Substitutions in a minibinder against ribosomal protein L7ae

The target is the 50S ribosomal protein L7ae from Nitrososphaerota, an RNA-binding protein of archaea.

Target sequence: MLKIEKALKEAVAGSKFKCGHKQALQSIKGSKLIVISRSADTTTRRELEQQALSAGVPIYQFDGNSTQLGKLCGKPFRVAVVALKTE

Starting binder, 68 residues: SNEAQEEMFLRAFRDILADQERRVKRLSGARRREAERKIRRLRELIENRGDGNEMVMLALRINPILDQ

Predicted complex (target, then binder):
Amino acid sequence: MLKIEKALKEAVAGSKFKCGHKQALQSIKGSKLIVISRSADTTTRRELEQQALSAGVPIYQFDGNSTQLGKLCGKPFRVAVVALKTE
Amino acid sequence: SNEAQEEMFLRAFRDILADQERRVKRLSGARRREAERKIRRLRELIENRGDGNEMVMLALRINPILDQ
Repeated sequence: MLKIEKALKEAVAGSKFKCGHKQALQSIKGSKLIVISRSADTTTRRELEQQALSAGVPIYQFDGNSTQLGKLCGKPFRVAVVALKTE
Repeated sequence: SNEAQEEMFLRAFRDILADQERRVKRLSGARRREAERKIRRLRELIENRGDGNEMVMLALRINPILDQ
């Protein structure tokens, strides 16, 4: 669990997106879009929606589960939330 | 409202597109051509207010090509 979360943070650090609920919350400032998979739980979704609204960052419900979103991010693990950023 | 949320979403994707268009210029050869093809499709979707799910998919697939 903790090692996978650390790998998520390290794998996303140099890219234009952040994967995972905690990393997305930490990265909302400066993000252009938050993408949430269908698999994200209600508490996670509600918290992200509140913080994204406060930061003026749009949030999009991806029509796919976390396995599909992880594959799109090029990750070998499930991804429930992605923060898209620009340089 | 739904219209306001749609405009925020499209604005976000226009910013993402502009960023990806700048970054693709750092590439060459087949990698650049692959990214440019996907970028053109993303631009078409944004301009035509097309499928948001496809916009997300393209933006996510373009980024790894642009990252070294």

The target's site includes strand residues K32, L33, V35, Y60 and L84, helix residues L72 and C73, and loop residues P58, F62, D63, T86 and E87. The binder faces it with helices 1 and 3. All structures and binding effects described here are inferred by computation, not measured. Each trial changes the binder and is compared with the working design, the best one so far.

Trial 1. What does N53F do in helix 3?

Prediction: It falls far behind. Binder N53 hydrogen-bonds to target Y60 and the backbone of target D63, and lies against F62 beside them. With phenylalanine, the binder cannot be placed reliably. The ring is bulky and has no hydrogen-bonding groups, a likely mismatch for this polar spot.

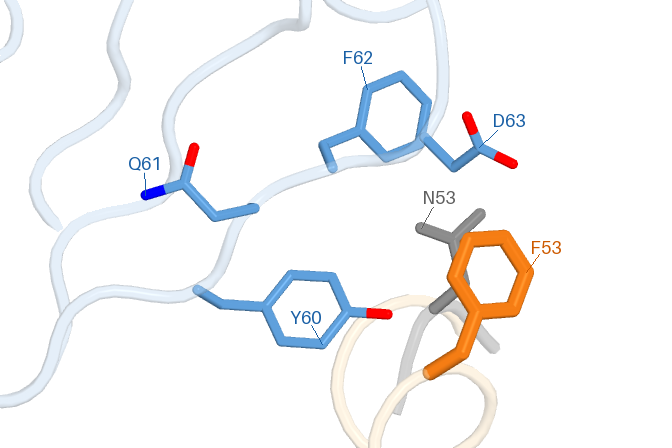
N53F near target Y60, Q61, F62 and D63, with the old side chain gray, the new one orange and target residues blue. Here and below, any dashes link polar atoms that lie close in one sampled model; the discussion ignores those that don't recur across predictions.

Trial 2. How does I16Y fare in helix 1?

Prediction: It is strongly disfavored by the calculation. Binder I16 fits against target K32 and L84, whereas the tyrosine variant has no dependable bound structure. The space is probably too tight for an aromatic ring.

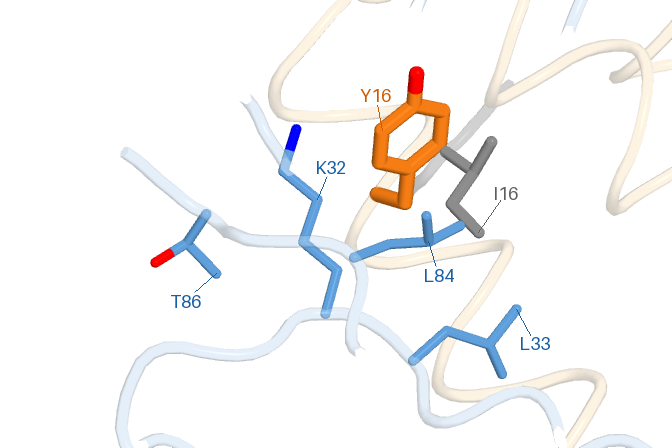
I16Y with target K32, L33, L84 and T86.

Trial 3. What follows from M8I+M57W, in helices 1 and 3?

Prediction: The pair comes out far behind. Binder I8 keeps methionine's contact with target P58, but W57 retains target L72 while losing F62. Binder V56 also loses target F62, binder L60 loses target C73, and the salt bridge from binder R23 to target E87 disappears. Rigid tryptophan may displace helix 3, though neither substitution is tested alone.

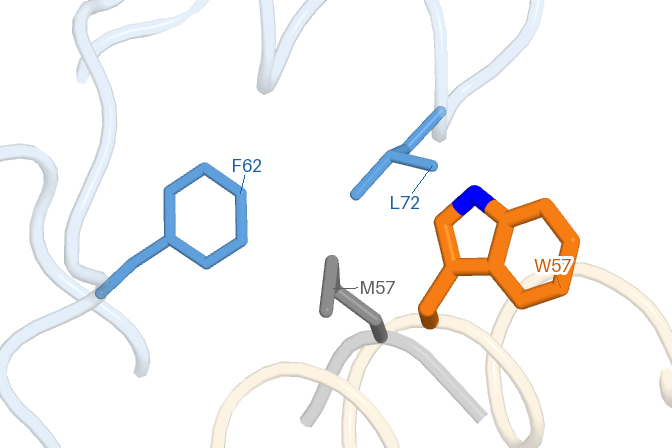
M57W with target F62 and L72.

Trial 4. What is the effect of D19R in helix 1?

Prediction: It is expected to impair binding severely. Binder D19 touches target T86 and hydrogen-bonds to the backbone of target E87, despite their like charges. Arginine looks complementary, yet yields no trustworthy complex. The short aspartate's backbone bond may matter more than the repulsion.

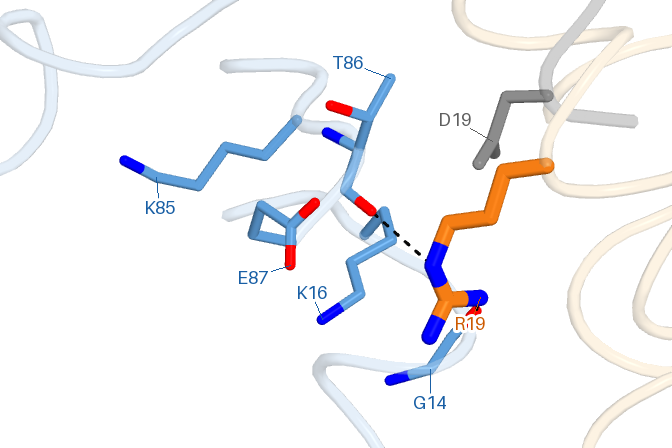
D19R with target G14, K16, K85, T86 and E87.

Trial 5. How does V56P+D67Y compare, in helix 3 and the tail?

Prediction: It trails by a wide margin. Binder V56 nestles among target V35, Y60 and F62, and binder D67 touches target S15. The variant's placement is uncertain. Proline inside a helix removes a backbone hydrogen bond, making it a plausible cause, but the tyrosine may contribute.

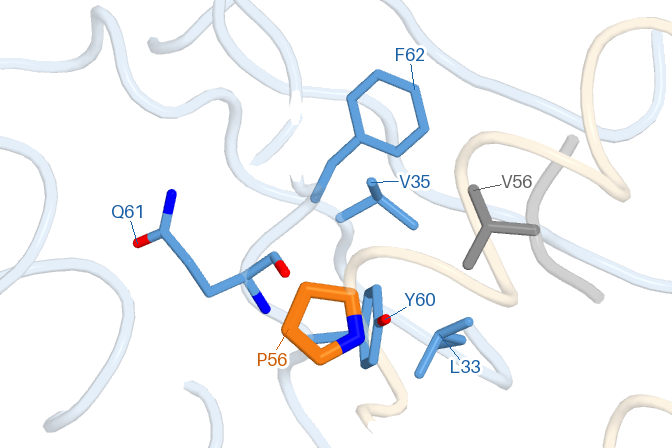
V56P, overlaid on the earlier design's pose, with target L33, V35, Y60, Q61 and F62.

Trial 6. What happens with F9G+N53V, in helices 1 and 3?

Prediction: The calculation strongly disfavors it and settles on no clear pose. Glycine removes the ring that binder F9 rests against target L33 and Y60, while valine lacks the hydrogen-bonding amide of binder N53. Either loss could be responsible.

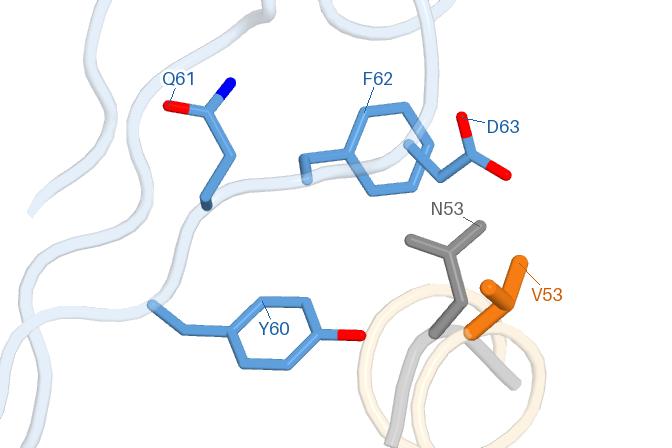
N53V, overlaid on the earlier design's pose, with target Y60, Q61, F62 and D63.

Trial 7. What about M8L+D15F, both in helix 1?

Prediction: Modelled binding is greatly diminished. Binder M8 contacts target P58, and binder D15 forms a salt bridge with target K32. No reliable arrangement emerges for the variant. Leucine is a conservative replacement, so the lost charge pair is the likelier cause, though it is not isolated.

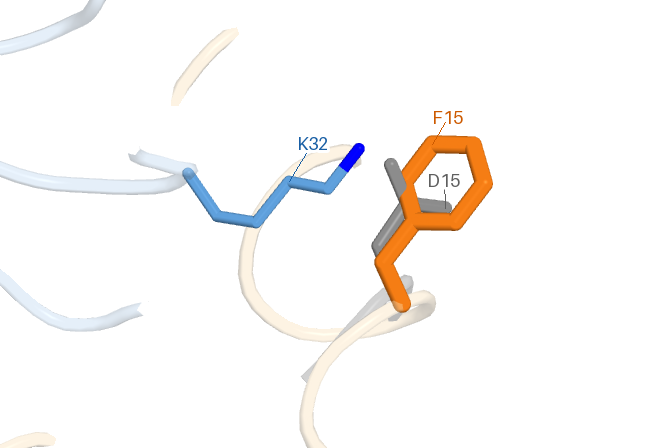
D15F with target K32.

Trial 8. What does G52P do near the start of helix 3?

Prediction: It comes out ahead. Binder G52 only grazes target Y60, whereas proline sits against it. Proline's ring offers nonpolar surface to the tyrosine and may also stiffen the backbone, since a helix's first turn accommodates it well. G52P joins the working design.

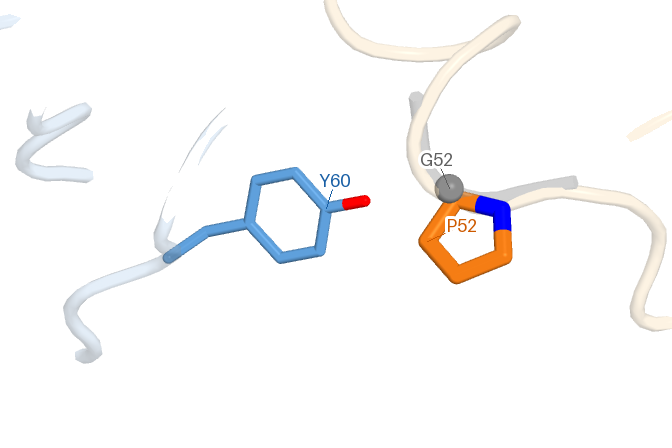
G52P with target Y60.

Trial 9. How does R23K fare in helix 1?

Prediction: It is disfavored. Lysine keeps arginine's contact and salt bridge with target E87, and binder N63 gains a contact with target K16. However, binder R26 loses its own salt bridge to E87. Arginine at 23 may better support the arrangement around the target's end.

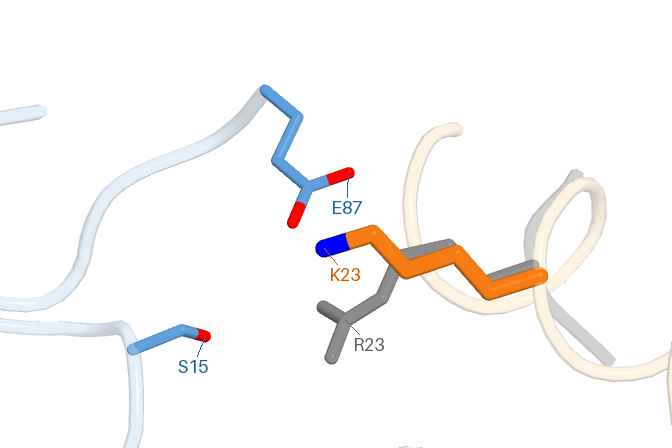
R23K with target S15 and E87.

Trial 10. What is the effect of I16V?

Prediction: It is expected to impair binding. Valine, one carbon smaller, still meets target K32 but no longer reaches L84. Together with the tyrosine result, this suggests that binder position 16 needs a closely matched size.

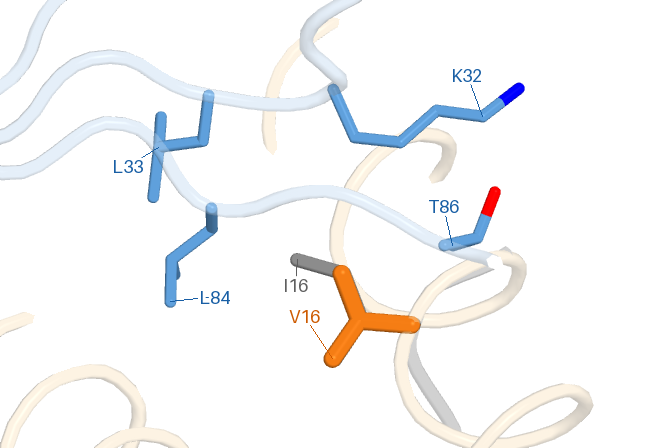
I16V with target K32, L33, L84 and T86.

Trial 11. What follows from F13M+D15E in helix 1?

Prediction: The pair is predicted to boost binding. Binder M13 only brushes target L33, which F13 lay against, while binder E15 preserves the contact and salt bridge with target K32. These contacts do not explain the gain. Glutamate suits helices better than aspartate, which may help, but neither substitution can take sole credit. Both enter the working design.

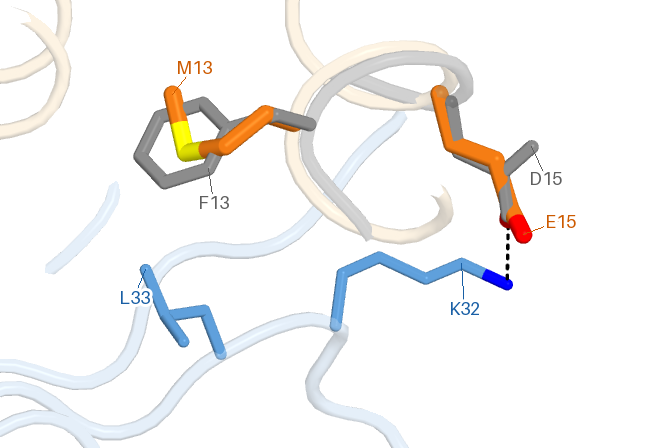
F13M+D15E with target K32 and L33.

Trial 12. How does R23Y compare?

Prediction: It lands far behind. In the working design, binder R23 now lies against target E87 without a salt bridge. Tyrosine leaves E87 and just skims target V12, and a new salt bridge from binder D19 to target K16 does not compensate. A neutral ring seems poorly suited to this acidic end of the target.

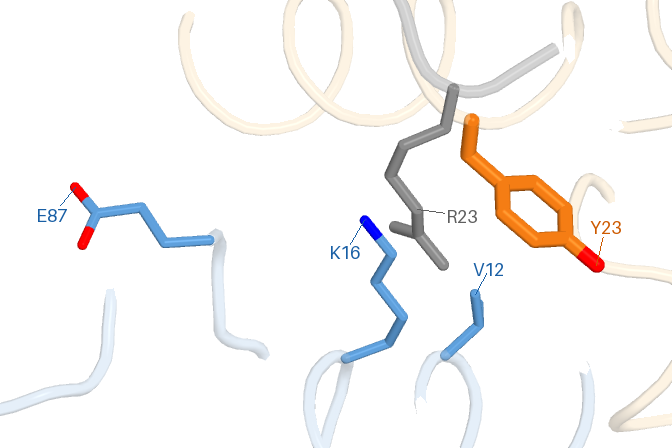
R23Y with target V12, K16 and E87.

Trial 13. What does A59V do in helix 3?

Prediction: It comes out about level. Valine turns alanine's marginal touch on target L84 into a full contact, but binder L60 loses its contact with that residue. One hydrophobic contact apparently replaces another, and the working design keeps A59.

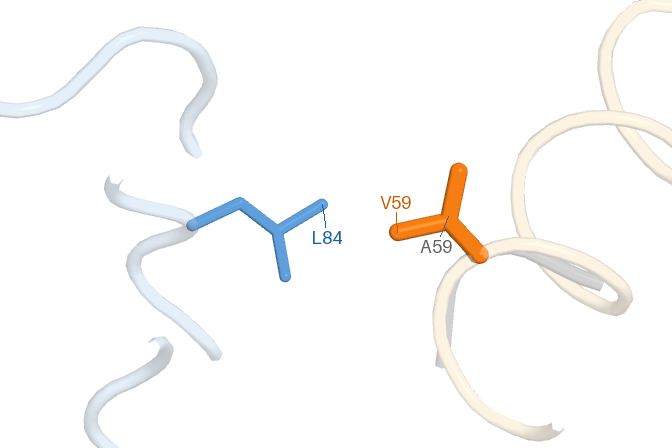
A59V with target L84.

Trial 14. What happens with D19E?

Prediction: Computed binding drops sharply. Glutamate still touches target T86 and stays near the like charge of E87, but loses the backbone hydrogen bond. Binder R23 and R26 also lose hold of target E87. New contacts from binder A12 to target K32 and binder N63 to target F17 do not make up for this. The extra carbon probably misplaces the carboxylate.

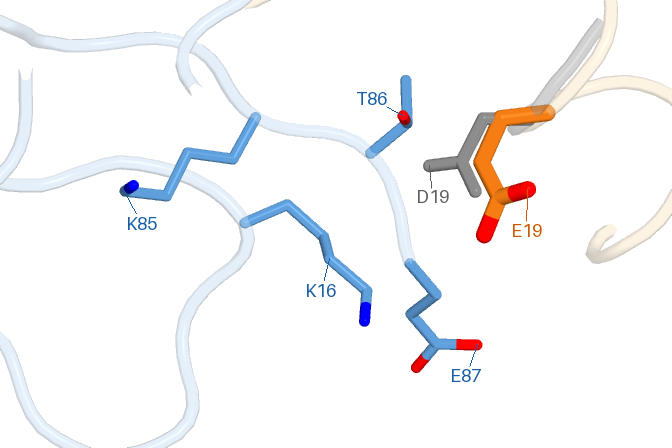
D19E with target K16, K85, T86 and E87.

Trial 15. How does D19L+R26H fare in helix 1?

Prediction: It is heavily disfavored. Leucine keeps target T86 and removes the charge repulsion, but cannot hydrogen-bond to the backbone of target E87. Histidine gives up the salt bridge from binder R26 and finds no lasting partner, and binder R23 loses E87 too. The result fits the other position 19 trials, although the two effects cannot be separated.

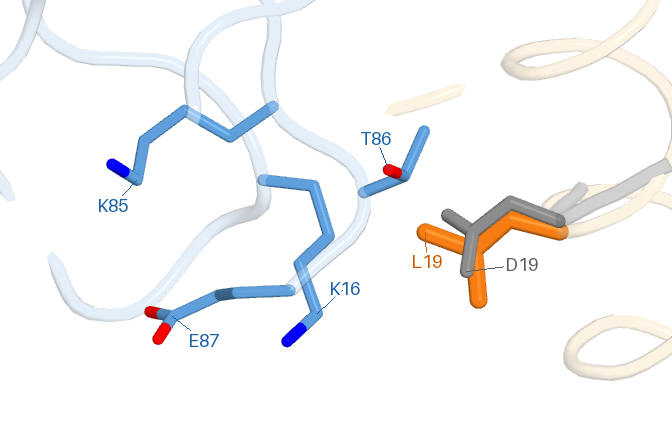
D19L with target K16, K85, T86 and E87.

Trial 16. What is the effect of N53Q?

Prediction: Modelled binding is essentially unchanged. Glutamine reproduces the hydrogen bonds to target Y60 and the backbone of D63, along with the contacts to Y60, F62 and D63. Given the phenylalanine result, the amide seems to matter more than its exact reach. The working design keeps N53.

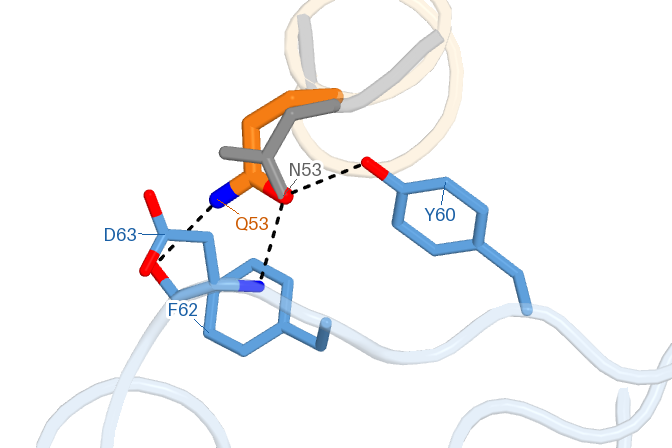
N53Q with target Y60, F62 and D63.

Trial 17. What about A12G+D67S, in helix 1 and the tail?

Prediction: The pair comes out behind. Binder A12 lightly touches target K32, L33 and P58, and glycine loses L33. Binder D67 has no stable partner here, and serine only grazes target G14 and S15. Binder M8 gains target G56 and V57, and binder I16 gains target L33, so the contacts do not readily explain the decline. Glycine may destabilize the helix.

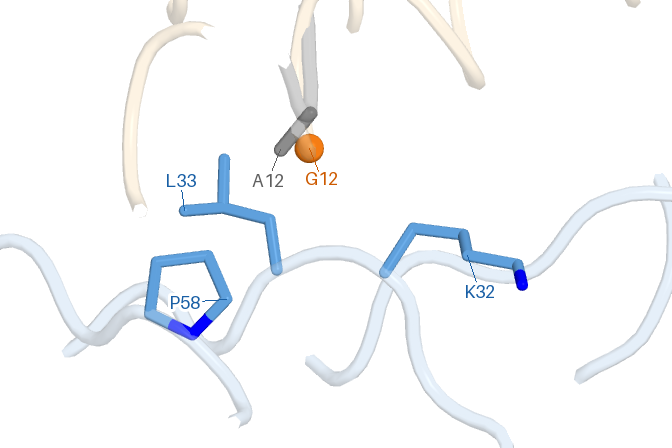
A12G with target K32, L33 and P58.

Trial 18. What follows from R23Y+M57F, in helices 1 and 3?

Prediction: It is expected to diminish binding greatly. Binder R23 contacts target E87 and binder M57 contacts target F62 and L72, but the variant cannot be positioned with confidence. R23Y alone is already strongly disfavored, so little can be concluded about M57F.

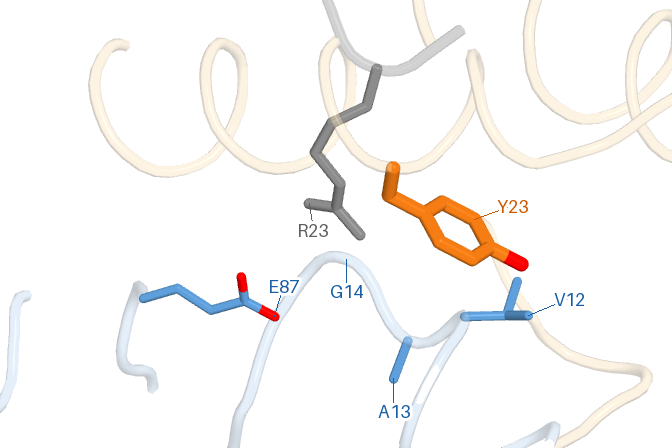
R23Y with target V12, A13, G14 and E87.

The best design overall carries F13M+D15E+G52P. It comes out far ahead of the start in the prediction, with a confidently modelled interface.

Final sequence: SNEAQEEMFLRAMREILADQERRVKRLSGARRREAERKIRRLRELIENRGDPNEMVMLALRINPILDQ

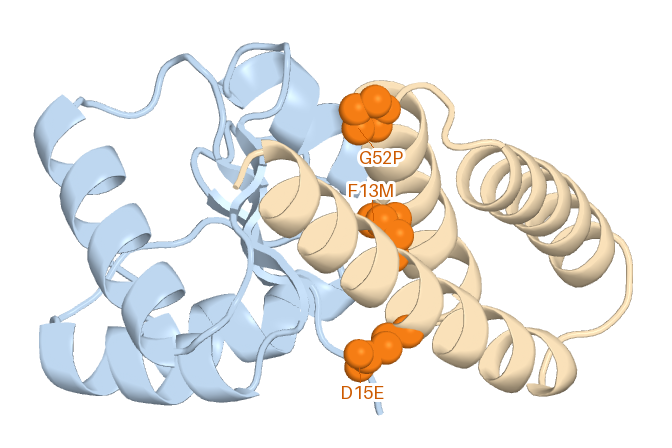
The final complex, with the target pale blue, the binder pale orange and the side chains that differ from the start as orange spheres.

The predictions favor a closely fitted hydrophobic center. Binder F9 covers target L33 and Y60, binder I16 reaches target L84, and binder P52 meets target Y60. Binder V56, M57 and L60 together cover target V35, Y60, F62, L72 and L84. Isoleucine is preferred at 16 over both valine and tyrosine, and proline over glycine at 52.

Around this center, the predictions favor specific polar groups on the binder: an amide at 53 for target Y60 and D63, a short aspartate at 19 for the backbone of target E87, and arginines at 23 and 26 beside that same residue. An acid at 15 pairs with target K32, and glutamate there is favored in combination with M13.

The calculation argues against aromatic rings at binder positions 16, 23 and 53, and against replacing D19 merely because a like charge is nearby. Aromatics at 15 or 57, glycine at 9 or 12, and proline at 56 also look unpromising, though that evidence comes only from paired substitutions.